# Design review: a nanobody against a CopG family regulator

Target, a CopG family transcriptional regulator from Cytophagales: MNNSNEISNLDFPVGRVIRAALEDLSEEHWKFILGTMTMDEFISHRVDIYLEVLETAMHNGYDEAGAKEIALKECLAGISEADE

Starting nanobody (VHH): QVQLVESGGGSVQAGGSLRLSCAASGNISSIRAMGWFRQGPGKEREGVASITRIRGRAYYTDSVKGRFTISQDNAKNTIYLQMNSLKPEDTAMYFCAGTTRYPVNPLPVDEYDYWGRGTQVTVSS

Computed backbone of the complex, before any changes:
């Protein structure tokens, strides 16, 4: 009953994490954030940010775990009201 | 400091085509996205198309999907907007914009910090 998945977010598709963050908002709120974009288009945009930040952080000397942490934070920025 | 200069605006008949260009200069290495915005008479400025710098993914507002194509030439620090099948509703001042942040959504005006002077596009019926 415990933490067999302590590394699962490193193996978890980041697109699912982004979708879950949007679905934690009210429907009115996430539709406002999406504007005219479809959910798939919006998630693809945020995944691109994740990948770009990951590549940049590793180029700047972060190890893989540190780079993933930074990239995840950036791709989720602005989706939660608390993270603005 | 980033400077953006648009060109290629003009007048065409409905159904025609135009190609806009926007050259970026200055401290451009930190630009994360660029885009085209437009403002018609008495209307708010709205996003038309945007493109991310590194991965080059393009985004479009619904009213231009299938008709407009944004592209970039990173060697020249220039983005383009190919505008086909133009309609009178497309008449507006078109602005190039850029941002040094990763936009939450790549189309809203509020995501962009640097702006050109604009180029007029007029589509007659």
């Amino acid at each position: 009953m415990n933490n067999s998945n302590e590394i699962s977010n490193l193996d978890f598709p980041v697109g699912r994490v982004i979708r879950a963050a949007l679905e934690d908002l009210s429907e009115e709120h996430w539709k406002f954030i999406l504007g005219t974009m479809t959910m798939d288009e919006f998630i693809s945009h945020r995944v691109d940010i994740y990948l770009e930040v990951l590549e940049t952080a590793m180029h700047n000397g972060y190890d893989e775990a540190g780079a993933k942490e930074i990239a995840l934070k950036e791709c989720l920025a602005g989706i939660s009201e608390a993270d603005e | 400091q980033v400077q953006l200069v648009e060109s290629g605006g003009g007048s065409v008949q409905a159904g025609g085509s135009l190609r806009l260009s926007c050259a970026a200069s200055g401290n451009i290495s930190s630009i994360r996205a660029m885009g085209w915005f437009r403002q018609g008479p008495g209307k708010e400025r709205e996003g038309v198309a945007s493109i991310t710098r590194i991965r080059g993914r393009a985004y479009y507002t619904d009213s231009v999907k299938g008709r407009f194509t944004i592209s970039q030439d990173n060697a020249k620090n220039t983005i383009y907007l190919q505008m086909n099948s133009l309609k009178p509703e497309d008449t507006a001042m078109y602005f190039c914009a850029g941002t040094t942040r990763y936009p939450v959504n790549p189309l809203p005006v509020d995501e962009y910090d640097y702006w050109g002077r604009g180029t007029q596009v007029t589509v007659s019926s």

The site is a mostly helical surface of the target. H45 and R46 lie at its center, with hydrophobic residues such as M37, I49 and V53 nearby and an acidic stripe formed by E41, D48, E52 and E55. Numbering is sequential along each chain and follows no antibody scheme.

The starting nanobody meets the acidic stripe with CDR2 residues R55 and R57 and framework residue K65, which form salt bridges to target E55, D48 and E41 respectively. I54 and Y59, also in CDR2, add packing. CDR3 engages the target from Y102 through P106 with a mixture of packing and hydrogen bonds.

All structures and outcomes here are computational predictions, and none has been tested at the bench. Each variant is built on the incumbent, the best design up to that point, and is compared with it.

## P103N

With P103N in CDR3, predicted binding suffers. In the incumbent, P103 rests against target H45 while its backbone hydrogen-bonds to H45 and R46. The variant has no reliable pose, so its contacts cannot be read. Proline restricts the backbone, and a more flexible asparagine plausibly holds this part of the loop less firmly. P103 stays.

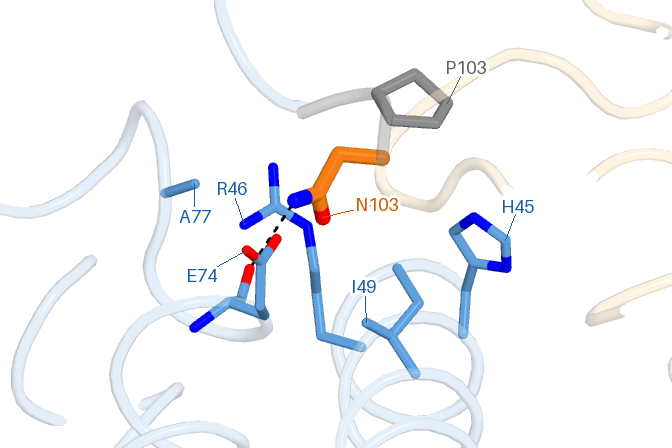
P103N near target H45, R46 and I49, with the old side chain in gray, the new one in orange and target residues in blue. Here and below, any dashes link polar atoms that lie close in one sampled model; the description keeps to bonds found in a majority of the models.

## N105G

Applied to the incumbent, N105G is predicted to disfavor binding. This CDR3 asparagine hydrogen-bonds to the backbone of target I33 and L34. Glycine has no side chain to make those bonds and also loosens the loop. Either effect could explain why the variant cannot be placed on the target with confidence. The substitution is dropped.

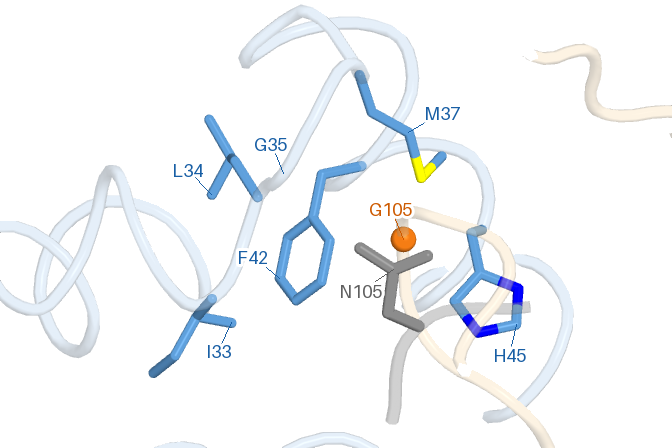
N105G, with the variant laid onto the earlier design's pose, near target I33, L34, G35 and M37.

## I54K

If I54K is made, binding to the target is expected to be poorer. I54, in CDR2, packs against target E52, so a lysine might seem a natural charge partner. The variant's pose is too uncertain to show any such pairing. A compact, branched side chain may fit here better than a long, flexible one that is costly to desolvate. I54 is kept.

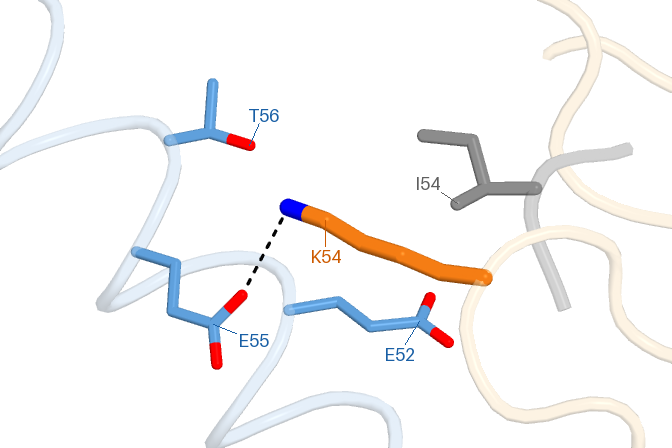
I54K beside target E52, E55 and T56.

## Y102T

Y102T versus the incumbent: predicted binding is far worse. The CDR3 tyrosine lies across target I49, E52, V53 and E74, and without it no dependable pose emerges. Threonine keeps a hydroxyl but is much shorter, which suggests that this patch needs the broad surface of the ring. The incumbent stands.

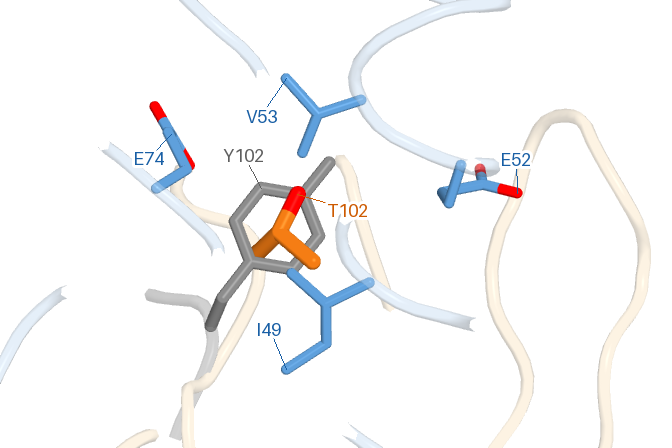
Y102T among target I49, E52, V53 and E74.

## R57D and Y102L

With R57D and Y102L together, modelled binding suffers badly. In the incumbent, R57 in CDR2 packs against target S44 and D48 and forms a salt bridge with the latter. Aspartate would put a negative charge next to that acid, while leucine at 102 gives up the aromatic ring over target I49 and V53. Both are plausible liabilities, but the pose is unresolved and the paired result cannot divide the blame. Neither is carried forward.

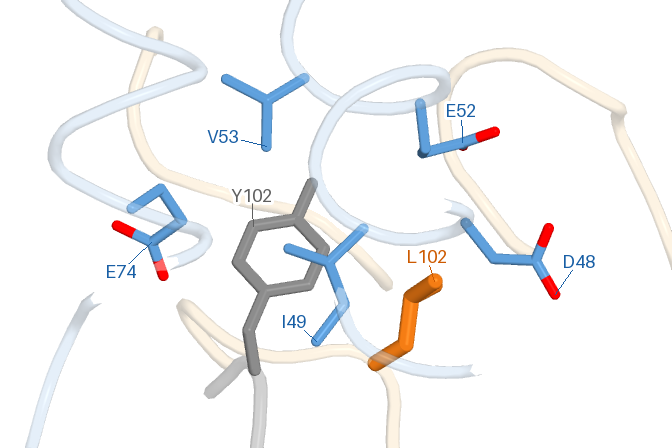
Y102L with target D48, I49, E52, V53 and E74.

## N105I

Introduced into the incumbent, N105I disfavors binding in the prediction. Isoleucine is roughly as large as asparagine, but its side chain cannot hydrogen-bond to the backbone of target I33 and L34. The variant's placement is again uncertain. Taken with N105G, this points to the polar amide as the useful feature, since hydrophobic bulk does not replace it. N105 remains.

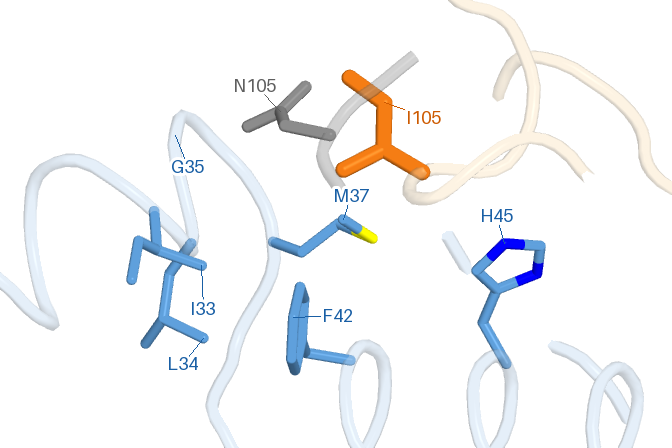
N105I near target I33, L34, M37 and F42.

## R55Y

With tyrosine in place of arginine, R55Y is expected to bind more poorly. R55 in CDR2 runs along target D48 and L51 and ends in a salt bridge to E55. Tyrosine could offer packing but no positive charge, so the missing charge pair is a likely cause, although there is no trustworthy pose to confirm it. R55 is retained.

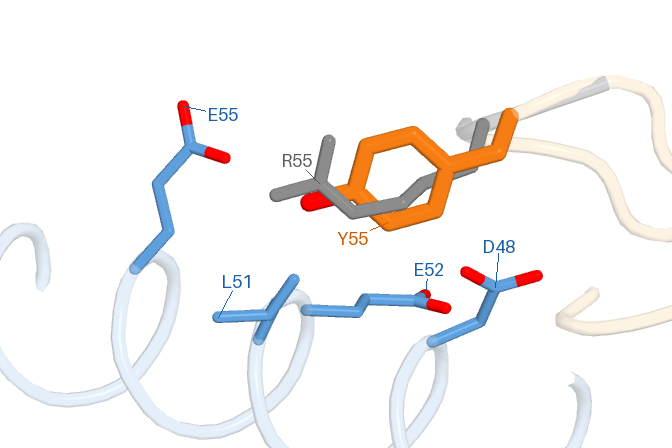
R55Y alongside target D48, L51, E52 and E55.

## P103V

Set against the incumbent, P103V is predicted to be worse. Valine is nonpolar and close to proline in size, so it could in principle take over the packing on target H45, yet the variant settles into no clear binding mode. With both a polar and a nonpolar replacement falling short, proline's constraint on the backbone looks important. The starting design remains the incumbent.

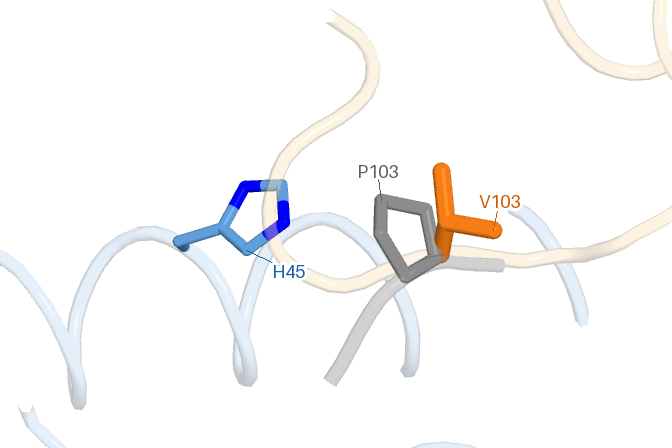
P103V next to target H45.

## I28T and Y59F

With I28T and Y59F, predicted binding improves. Position 28 in CDR1 makes no persistent contact with the target as either isoleucine or threonine. In CDR2, F59 packs against target M37 and H45 just as tyrosine does, and nearby I54 gains packing on target D48.

Removing the hydroxyl may suit the partly hydrophobic surroundings of position 59, or T28 may act indirectly. The contacts do not settle the question, and neither substitution is tested alone. Both are carried into the new incumbent.

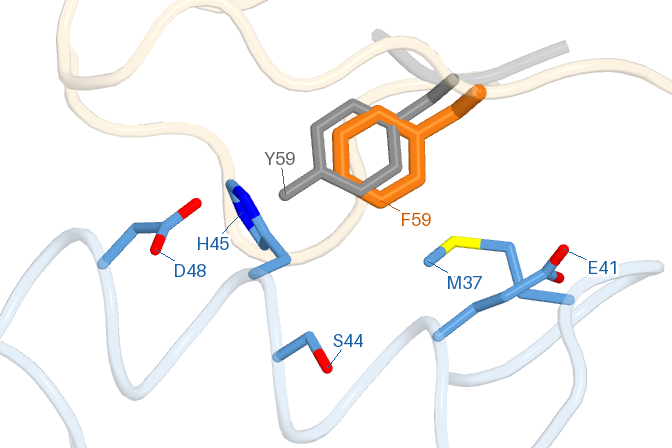
Y59F with target M37, E41, S44, H45 and D48.

## P106Y

Applied to the incumbent, P106Y is predicted to disfavor binding strongly. P106 in CDR3 sits against target M37 and H45, the same residues that the binder's F59 touches. The variant yields no credible pose. A tyrosine probably crowds this shared space, and it also removes a proline's restraint on the loop. P106 stays.

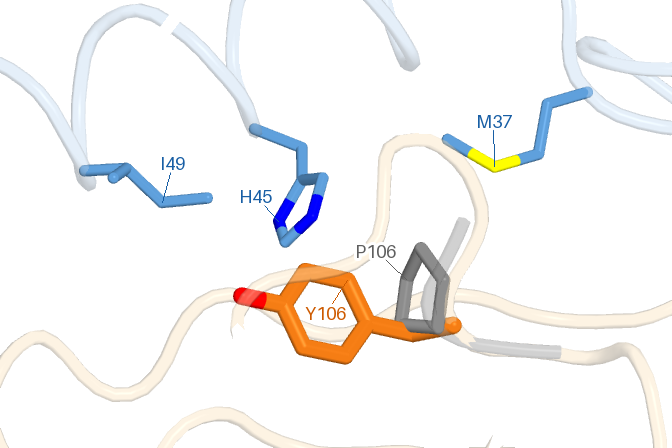
P106Y, with the variant laid onto the earlier design's pose, near target M37, H45 and I49.

## P108F

If P108F is made, binding to the target is expected to be better. The proline at this CDR3 position has no lasting contact with the target, whereas phenylalanine reaches target F32, I33 and G35. The binder's V104 loses its backbone hydrogen bond to target R46, but covering a new hydrophobic patch appears to outweigh that cost. This variant becomes the incumbent.

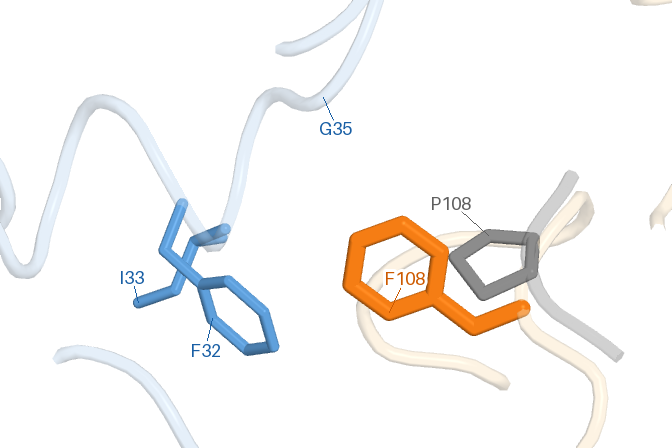
P108F beside target F32, I33 and G35.

## F108Q

F108Q versus the incumbent: computed binding is far worse. Where phenylalanine packs against target F32, I33 and G35, glutamine only grazes F32 and G35. Elsewhere in the binder, I54 loses its packing on target D48 and I49, and V104 loses its backbone bond to target H45. A new hydrogen bond from Y102 to target E52 does not make up the difference. A flexible polar side chain seems a poor match for the hydrophobic patch, and F108 is kept.

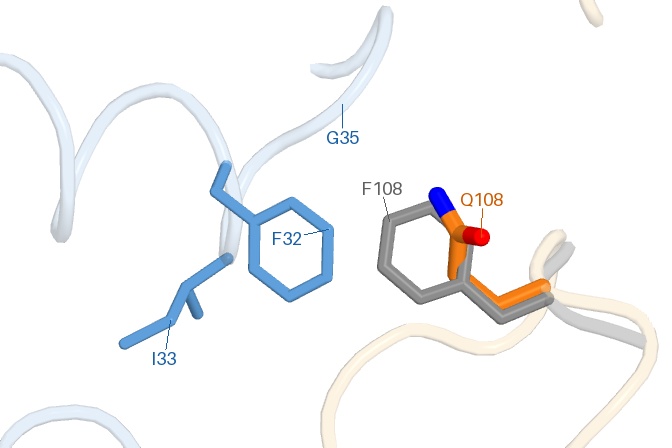
F108Q beside target F32, I33 and G35.

## Y102F and F108Y

With Y102F and F108Y, predicted binding is essentially unaffected. F102 keeps the tyrosine's contacts with target I49, E52, V53 and E74. Y108 packs against target F32 and hydrogen-bonds to its backbone, but no longer packs on I33 or G35. Within CDR3, N105 gains packing on target M37, while target H45 loses its packing with P103 and its bond to the backbone of V104.

The simplest reading is that both positions accept either aromatic ring, although opposing effects could be cancelling. The incumbent keeps Y102 and F108.

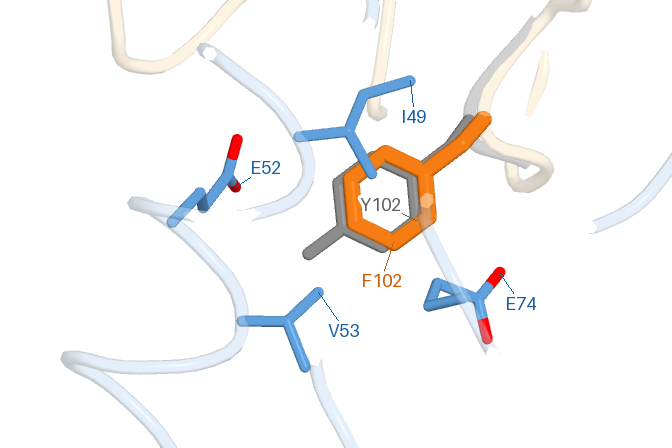
Y102F among target I49, E52, V53 and E74.

## P103N revisited

Applied to the present incumbent, P103N strongly disfavors modelled binding. This time the contacts can be read: N103 preserves the backbone hydrogen bonds to target H45 and R46 but loses proline's packing on H45. The binder's V104 also loses its bond to H45, and I54 comes away from target D48 and I49, while R57 gains packing on D48.

The preceding variant gives up the same H45 contacts at no evident cost, so they are unlikely to be the whole explanation. Lost loop rigidity is an inference that fits every substitution at 103. The proline stays.

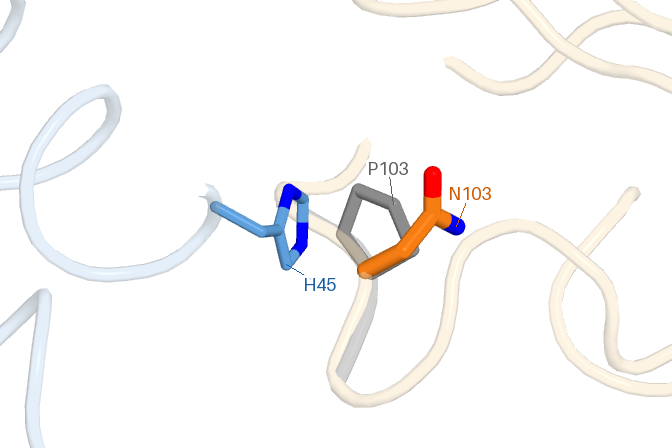
P103N next to target H45.

## R32Y

If R32Y is made in the binder's CDR1, binding is expected to be better. Arginine here has no stable contact with the target despite the acidic surface, whereas tyrosine packs against target E52. The binder's R57 gains packing on target D48, and V104 recovers its backbone bond to target R46. In exchange, Y102 gives up its packing on E52, and I54 its packing on D48 and I49.

A ring may lie against the aliphatic part of the glutamate more steadily than a mobile arginine does, though the surrounding shifts could also contribute. R32Y joins the incumbent.

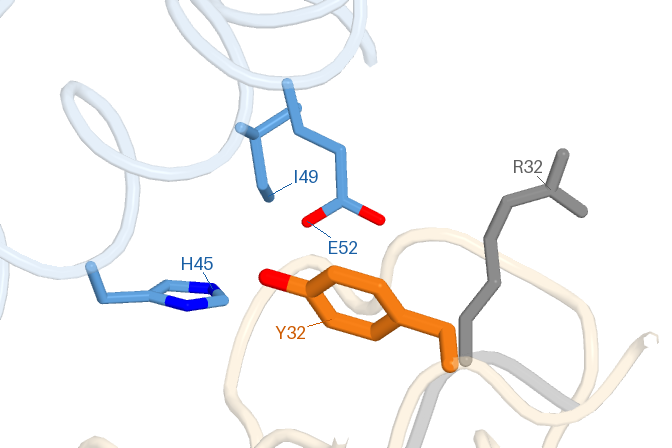
R32Y with target H45, I49 and E52.

## Y32D

Compared with the incumbent, Y32D is predicted to be far worse. Aspartate loses the tyrosine's packing on target E52 and finds no steady partner. Contacts from binder R57, D62 and V104 to target D48, T36 and R46 also go: packing in the first two cases and a backbone hydrogen bond in the last. Added packing by I54, V104 and F108, on target I49, F42 and G35 respectively, does not compensate. Aspartate is probably both too short and repelled by the acidic stripe. Y32 is retained.

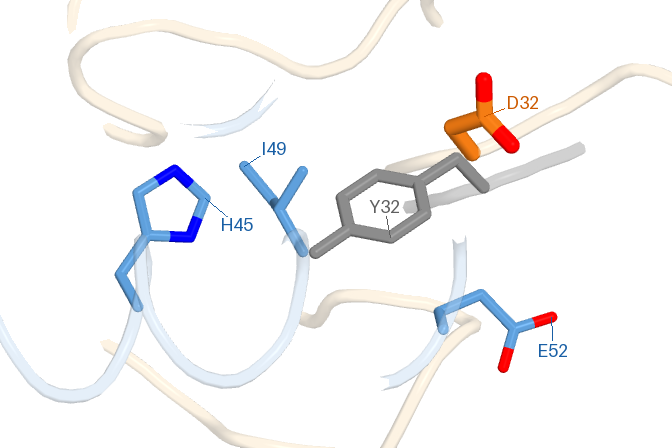
Y32D with target H45, I49 and E52.

## P106M

With P106M, computed binding suffers. Methionine keeps proline's packing against target M37 and H45, and the binder's N105 even gains packing on M37, so the contacts do not explain the decline. One possibility, consistent with P106Y, is that this position benefits from a compact residue that also fixes the backbone. The incumbent is unchanged.

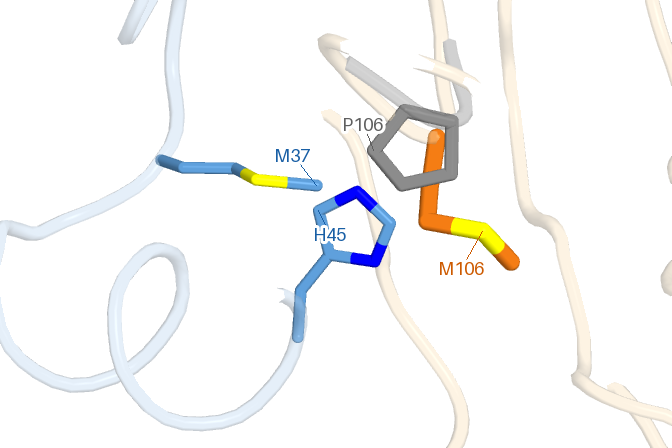
P106M beside target M37 and H45.

## N105S and P106L

Applied together, N105S and P106L are predicted to disfavor binding strongly. Serine loses asparagine's hydrogen bonds to the backbone of target I33 and L34 and only brushes I33, M37 and H45. Leucine at 106 keeps packing on target H45 but not M37. In CDR2, F59 gains packing on target E41 and I54 loses it on E52.

Serine may be too short to reach the target backbone, and leucine may reshape the loop, but their separate costs are unknown. Neither is adopted.

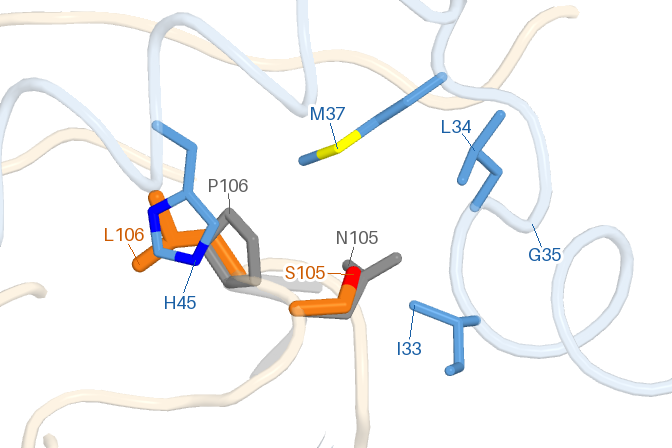
N105S and P106L near target I33, L34, G35, M37 and H45.

## The best design: I28T, R32Y, Y59F and P108F

The best design overall carries I28T, R32Y, Y59F and P108F. Its predicted binding is far better than that of the starting nanobody, and its interface is modelled with confidence.

Final sequence: QVQLVESGGGSVQAGGSLRLSCAASGNTSSIYAMGWFRQGPGKEREGVASITRIRGRAFYTDSVKGRFTISQDNAKNTIYLQMNSLKPEDTAMYFCAGTTRYPVNPLFVDEYDYWGRGTQVTVSS

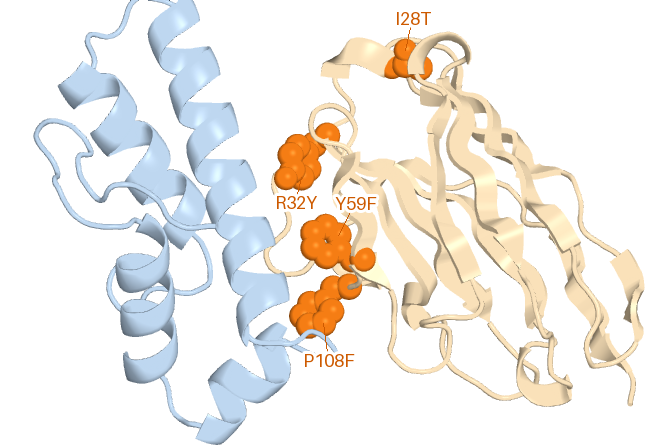
The whole final complex, with the target in pale blue, the binder in pale orange and the side chains that differ from the start as orange spheres.

## What this target wants from a binder

The predictions favor a CDR3 that keeps its central shape. The backbones of P103 and V104 hydrogen-bond to target H45 and R46, the amide of N105 reaches the backbone of target I33 and L34, and P106 fits against target M37 and H45. Every variant that alters P103, N105 or P106 fares worse, even when the local contacts survive.

Around that core, the predictions favor aromatic side chains: at binder position 102 over target I49 and V53, at 108 against target F32 and I33, and at 32 against target E52. Exchanging tyrosine and phenylalanine at 102 and 108 together is tolerated. F59 is favored in combination with T28, with their individual shares unresolved.

Along the acidic stripe, the favored design keeps I54 for packing and R55, R57 and K65 for salt bridges. The evidence for those charges is most direct at R55, since R57 is changed only in a pair and K65 is untested. Positive charge is not useful everywhere, as lysine loses to isoleucine at 54 and arginine loses to tyrosine at 32. The predictions argue against acidic residues facing the stripe, against nonaromatic polar side chains at 32, 102 and 108, and against replacing the prolines at 103 and 106.